The target was a TfoX/Sxy family DNA transformation protein from Bacteroidota. The site considered here was a mostly helical surface with adjoining loops, where leucines lay among polar and charged side chains.

Target sequence: MNTLSNIKNIGPKTVQMLHDIGISSLEDLLQADYREIKKRLIARGIRPHLNMFYAIEMGLQNRTWHSITEQEKREIQHILGMAE

Starting sequence of the 81-residue helical minibinder: SEVFTRLFLKLGDVADSGDSRAWRDYEREVDAAVDRGELDAQQLALLKEQSEKLARYYGQFKDPAARELAAALERFRRRLQ

This is the structural model for those sequences.
Amino acid sequence: MNTLSNIKNIGPKTVQMLHDIGISSLEDLLQADYREIKKRLIARGIRPHLNMFYAIEMGLQNRTWHSITEQEKREIQHILGMAE
Amino acid sequence: SEVFTRLFLKLGDVADSGDSRAWRDYEREVDAAVDRGELDAQQLALLKEQSEKLARYYGQFKDPAARELAAALERFRRRLQ
């Protein structure tokens, strides 16, 4: 059973995308470095978007995706070396 | 693990409830899972880290109810030490 489908804010497309890069469980996702996820997506020809990482972080915290703060966004942007 | 996944995701709901009975039941569930060997040290560390993130989120608000939610999360976090 794919435990990723139980995570708030994460729809079937994101679940499949994570599956494709070897992330099939919550534990896989929690252990994954966001930088590594970005790297794997690029290797598969998938353009990484900040909104996906925001949705993942909020889902992990069981918060609605619109609840993310500007500070939390900046932290994720810093980790990924990405800007809006 | 199915048990860890449930307990990890449930933490957010319990925290948002502001309900002391929900906390007692949740803490009992976590303790039982540890006793049955269904949560290991790394999984407990992940619960602790998540409680820290949630406490930081609720603690940024001036609202007294939000501060109480953050305080409950901090008590849970310390319990996992």

All structures and effects on binding described here were predicted by computation, and none was measured experimentally. The starting binder could not be placed reliably on the target. It served as the current lead, the basis for each new design, until another surpassed it.

The first design swapped binder Asp25 to Arg in helix 2 and was less likely to bind, by the model. The placement was uncertain both before and after this charge reversal, so no contact explained the decline. Asp25 stayed.

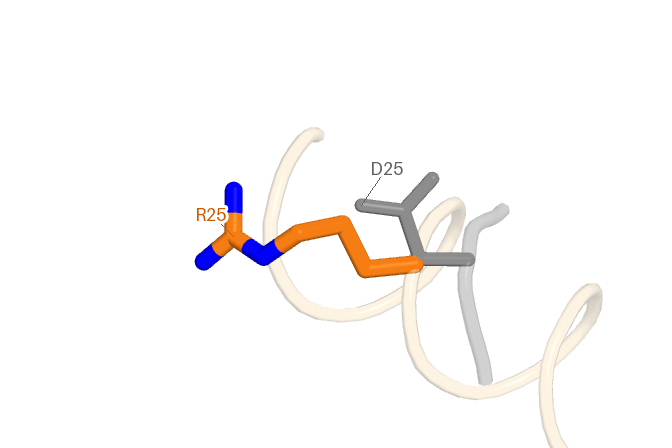
Binder Asp25 to Arg, with the old side chain gray and the new one orange; target residues, blue in close-ups, were too distant to draw. Only one of the repeated predictions is pictured each time, with dashes for its possible hydrogen bonds; the text goes by what most predictions agree on, which may be fewer bonds.

Three swaps came together next: binder Phe4 to Lys in helix 1, and Lys53 to Glu and Tyr57 to Asp in helix 3. The set was expected to hurt binding and was dropped. It replaced two aromatic rings with charges and reversed another charge, but without a dependable complex no single swap could be blamed.

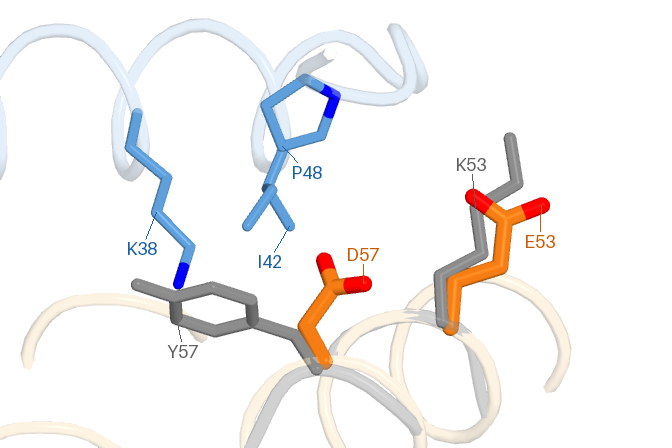
Binder Tyr57 to Asp and Lys53 to Glu beside target Lys38, Ile42 and Pro48, with the old binder overlaid on the new pose.

Swapping binder Gln50 to Arg in helix 3 left the predicted chance of binding about the same. The longer, positive side chain did not resolve where the binder sat, and the starting sequence remained the current lead.

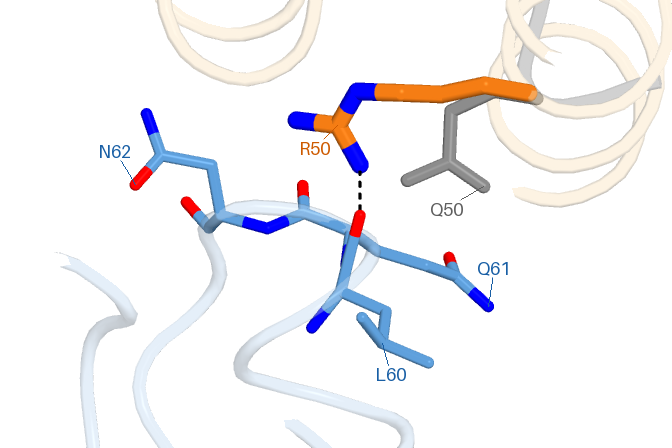
Binder Gln50 to Arg near target Leu60, Gln61 and Asn62.

The swap of binder Asp13 to Gln in helix 1 made the design far more likely to bind, by the model. A well-defined complex emerged, with Gln13 resting against target Asn62. A neutral amide with longer reach may have suited this polar loop better than a short carboxylate, which is costly to withdraw from water. This design became the current lead.

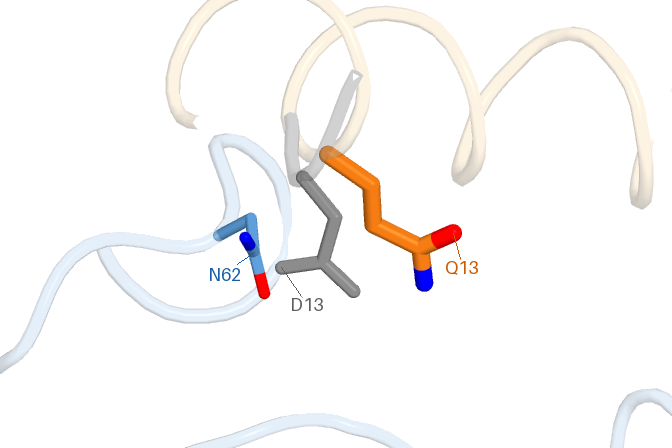
Binder Asp13 to Gln beside target Asn62.

Binder Arg28 to Gln in helix 2, paired with Leu46 to His in helix 3, was expected to help, and both swaps were carried forward. Position 28 had no lasting target contact in either form. Leu46 had only grazed target Leu30, whereas the histidine ring settled against it. Helix 1 also adjusted: binder Phe4 met target Glu27, binder Phe8 met target Leu26, and binder Thr5 moved from target Glu27 to Thr3. Closer packing around the target's leucines was a plausible cause, although neither swap was tested alone.

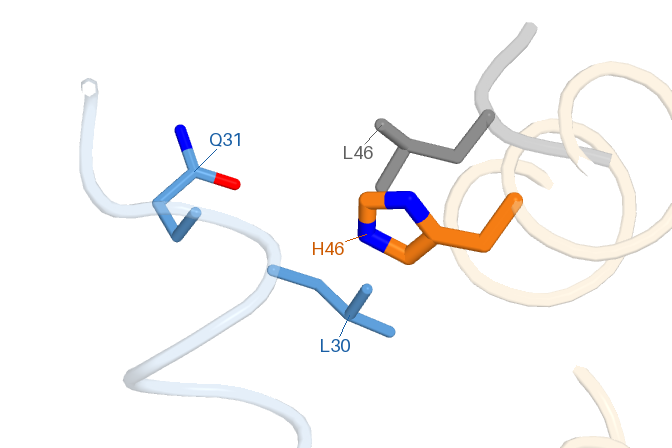
Binder Leu46 to His beside target Leu30 and Gln31.

With binder Asp16 to Gln in helix 1 and Asp63 to Glu in a loop, predicted binding was essentially unchanged. Gln16 formed a hydrogen bond to target Asn62 that the aspartate had lacked, while position 63 stayed off the interface. Binder Gln50 and Lys53, however, both lost their packing against target Gln61, perhaps cancelling any gain. The pair was not kept.

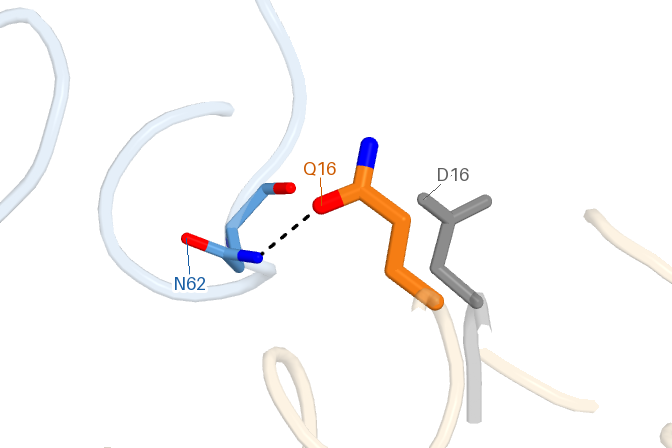
Binder Asp16 to Gln beside target Asn62.

On its own, binder Asp16 to Gln was expected to hurt. The glutamine gained hydrogen bonds to target Asn62, including its backbone, yet binder Lys53 again came away from target Gln61. Exposed hydrogen bonds compete with water and may have been worth less than the lost packing. Comparison with the preceding design suggested that Glu63 had offset the penalty, for reasons the contacts did not show. The current lead stood.

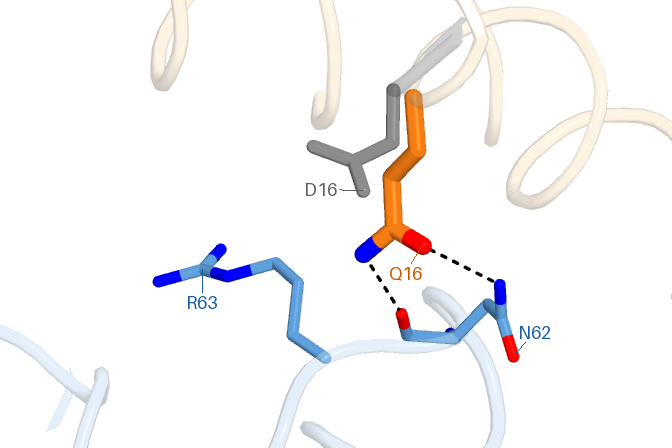
Binder Asp16 to Gln with target Asn62 and Arg63.

A design combining binder Gln42 to Asp and Gln43 to Val, both in helix 3, was less likely to bind, by the model, and was set aside. Position 42 lost its faint contact with target Gln31, and valine could not reproduce the hydrogen bond from Gln43 to target Glu27. Packing between binder Lys53 and target Gln61 also disappeared. The missing hydrogen bond probably contributed, though the effects were not separated.

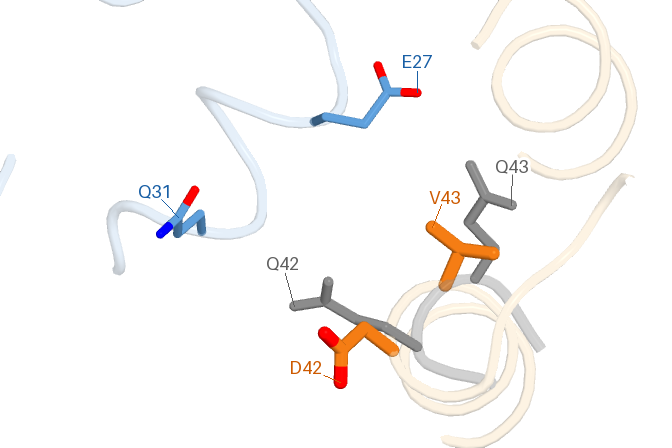
Binder Gln43 to Val and Gln42 to Asp near target Glu27 and Gln31.

Binder Glu52 to Gly in helix 3 was expected neither to help nor to hurt. Neither residue engaged the target consistently, which may explain the tolerance, even though glycine tends to weaken helices and binder Gln50 lost its packing with target Gln61. Glu52 was retained.

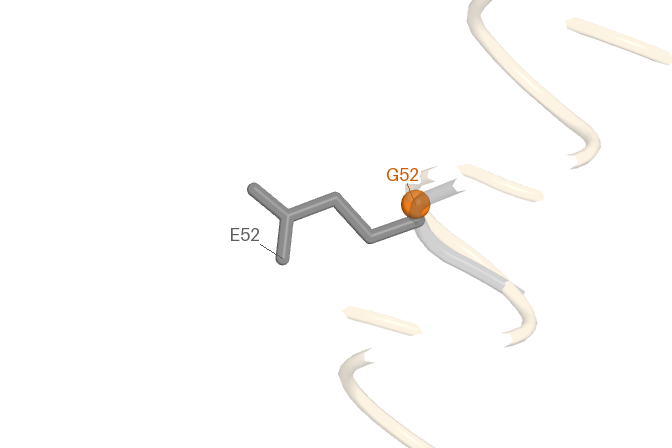
Binder Glu52 to Gly, with no target residue near enough to draw.

The next design joined binder Asp16 to Gln with two helix 3 swaps, Gln50 to Leu and Gln60 to Glu. By the model, it was far less likely to bind. In the current lead, Gln50 hydrogen-bonded to the backbone of target Leu60 and lay against target Gln61, while binder Gln60 brushed target Thr69. The variant had no reliable placement, so the loss could not be traced to a particular contact, and it was discarded.

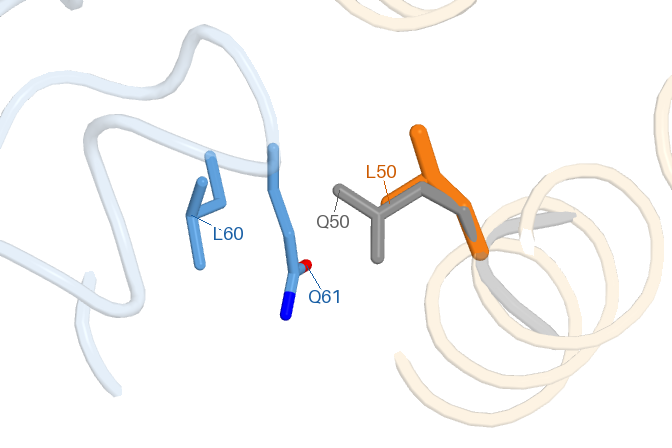
Binder Gln50 to Leu near target Leu60 and Gln61, with the variant overlaid on the earlier pose.

Binder Asp16 to Gln was also combined with Asp25 to Glu in helix 2 and Leu73 to Arg in helix 4, a set expected to hurt greatly. None of the original residues had held a steady target contact, yet the complex became uncertain. A charge in place of Leu73 might have disturbed the binder's own packing, adding to the Gln16 penalty. None of these swaps was kept.

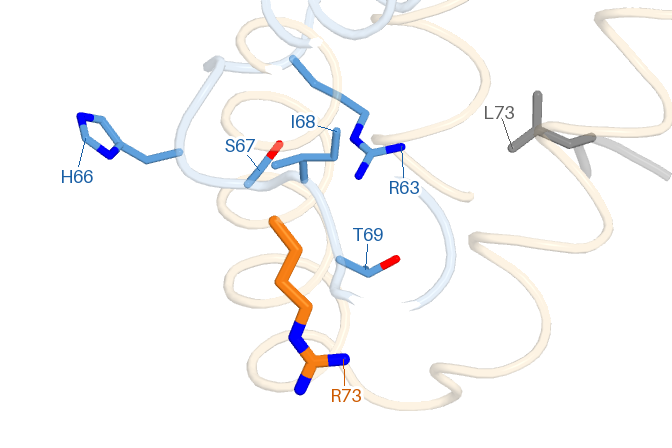
Binder Leu73 to Arg near target Arg63, His66, Ser67, Ile68 and Thr69, with the variant overlaid on the earlier pose.

Changing binder Gln50 to Met made no appreciable difference to predicted binding. Methionine gave up the hydrogen bond to the backbone of target Leu60 but lay against both that residue and target Gln61. Nonpolar contact apparently could stand in for the polar bond. The current lead was unchanged.

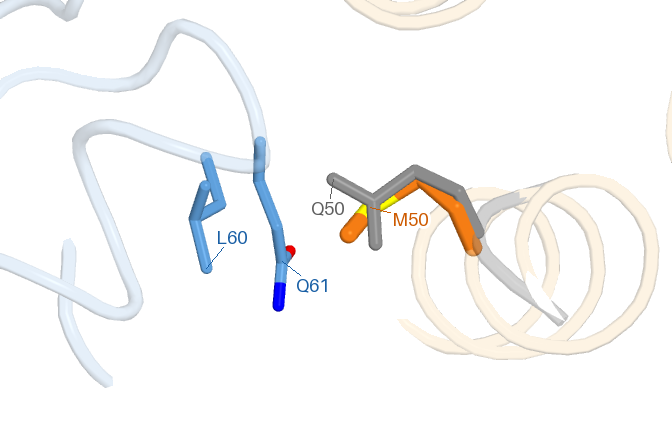
Binder Gln50 to Met beside target Leu60 and Gln61.

Together, binder Gln50 to Leu, Gln60 to Glu and Asp63 to Glu gave a design more likely to bind, by the model, and it became the current lead. Leu50 kept the packing against target Gln61 without the backbone hydrogen bond, Glu60 lost the light contact with target Thr69, and Glu63 stayed clear of the target. These contacts did not explain the gain. The earlier design containing Leu50 and Glu60 had carried Gln16 and Asp63, so the difference between the two lay at one or both of those positions.

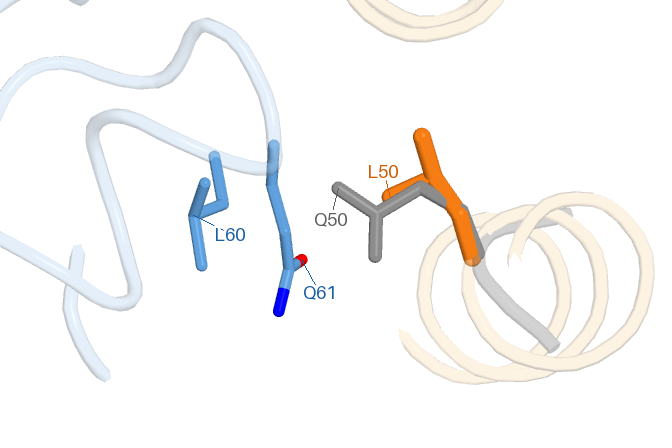
Binder Gln50 to Leu beside target Leu60 and Gln61.

The swap of binder Phe61 to Gln, in a loop, was predicted to be neutral and was not adopted. Neither the ring nor the amide made a persistent target contact, consistent with a position outside the interface.

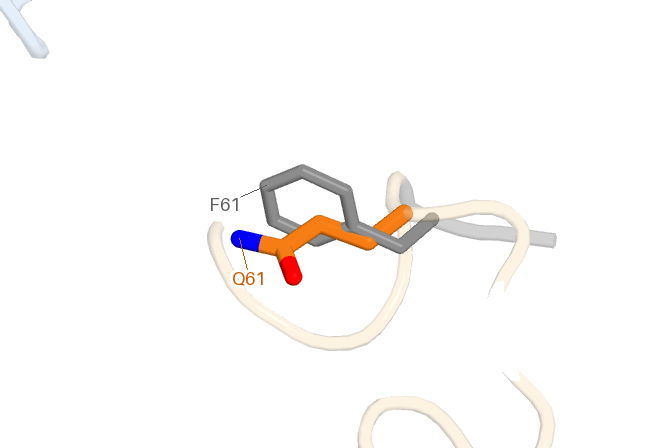
Binder Phe61 to Gln, with no target residue within drawing distance.

Binder Leu9 to Phe in helix 1 and Arg56 to Lys in helix 3 were jointly expected to hurt. Phenylalanine pressed against target Asn6, Ile7 and Leu26, which leucine had only skimmed, and lysine preserved the salt bridge to target Glu75. The ring may have crowded the site, or lysine may have paired less effectively than arginine, but the contacts did not settle this. Both swaps were dropped.

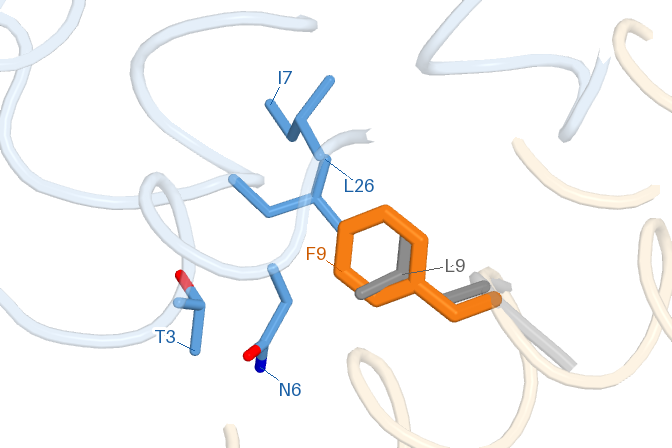
Binder Leu9 to Phe among target Thr3, Asn6, Ile7 and Leu26.

Pairing binder Asp16 to Gln with Ala41 to Arg in helix 3 made binding far less likely, by the model. Asp16 had lightly touched target Asn62 in the current lead, and Ala41 had made no stable contact. The variant could no longer be positioned with confidence and was rejected. This agreed with the earlier cost of Gln16, although the share due to Arg41 was unknown.

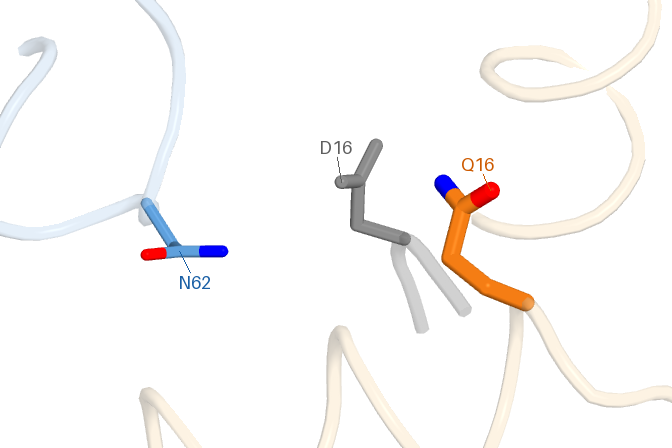
Binder Asp16 to Gln near target Asn62, with the variant overlaid on the earlier pose.

The best design overall carried Asp13 to Gln, Arg28 to Gln, Leu46 to His, Gln50 to Leu, Gln60 to Glu and Asp63 to Glu. By the model, it was far more likely to bind than the start and had a well-defined interface.

Final sequence: SEVFTRLFLKLGQVADSGDSRAWRDYEQEVDAAVDRGELDAQQLAHLKELSEKLARYYGEFKEPAARELAAALERFRRRLQ

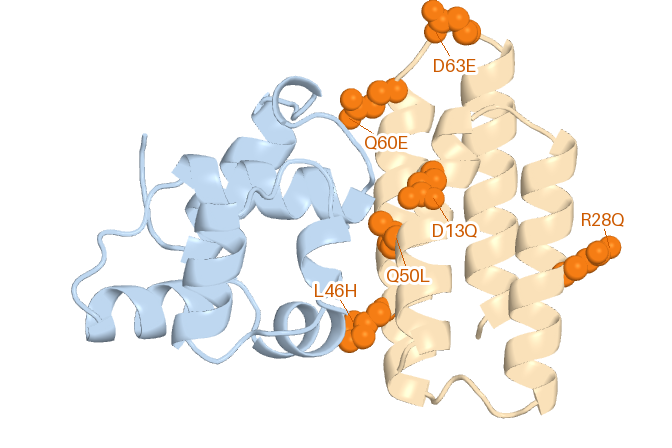
The final complex, with the target pale blue, the binder pale orange and side chains differing from the start as orange spheres.

The predictions favored a binder that covered the target's leucines with rings and nonpolar surface: binder Phe8 on target Leu26, Leu30 and Leu60, binder Phe4 and His46 on target Leu30, and binder Thr5 on target Leu26. They also favored a neutral amide at binder position 13 against target Asn62, the clearest single gain. Hydrogen bonds from binder Gln43 and the Ser1 backbone held target Glu27. Along helix 3, binder Leu50, Lys53 and Leu54 lay against target Gln61, the positive Lys53 and Arg56 paired with target Glu57 and Glu75 respectively, and the aromatic Tyr57 rested on target Arg63 and Thr69. Binder position 50 accepted glutamine, methionine or, in a suitable background, leucine.

The predictions disfavored glutamine at binder position 16 despite its added hydrogen bonds, and arginine at position 25 in the starting sequence. They also went against combinations that replaced binder Gln42 and Gln43, altered Phe4, Lys53 and Tyr57, or enlarged Leu9 while exchanging Arg56 for lysine. An extra contact did not by itself improve predicted binding.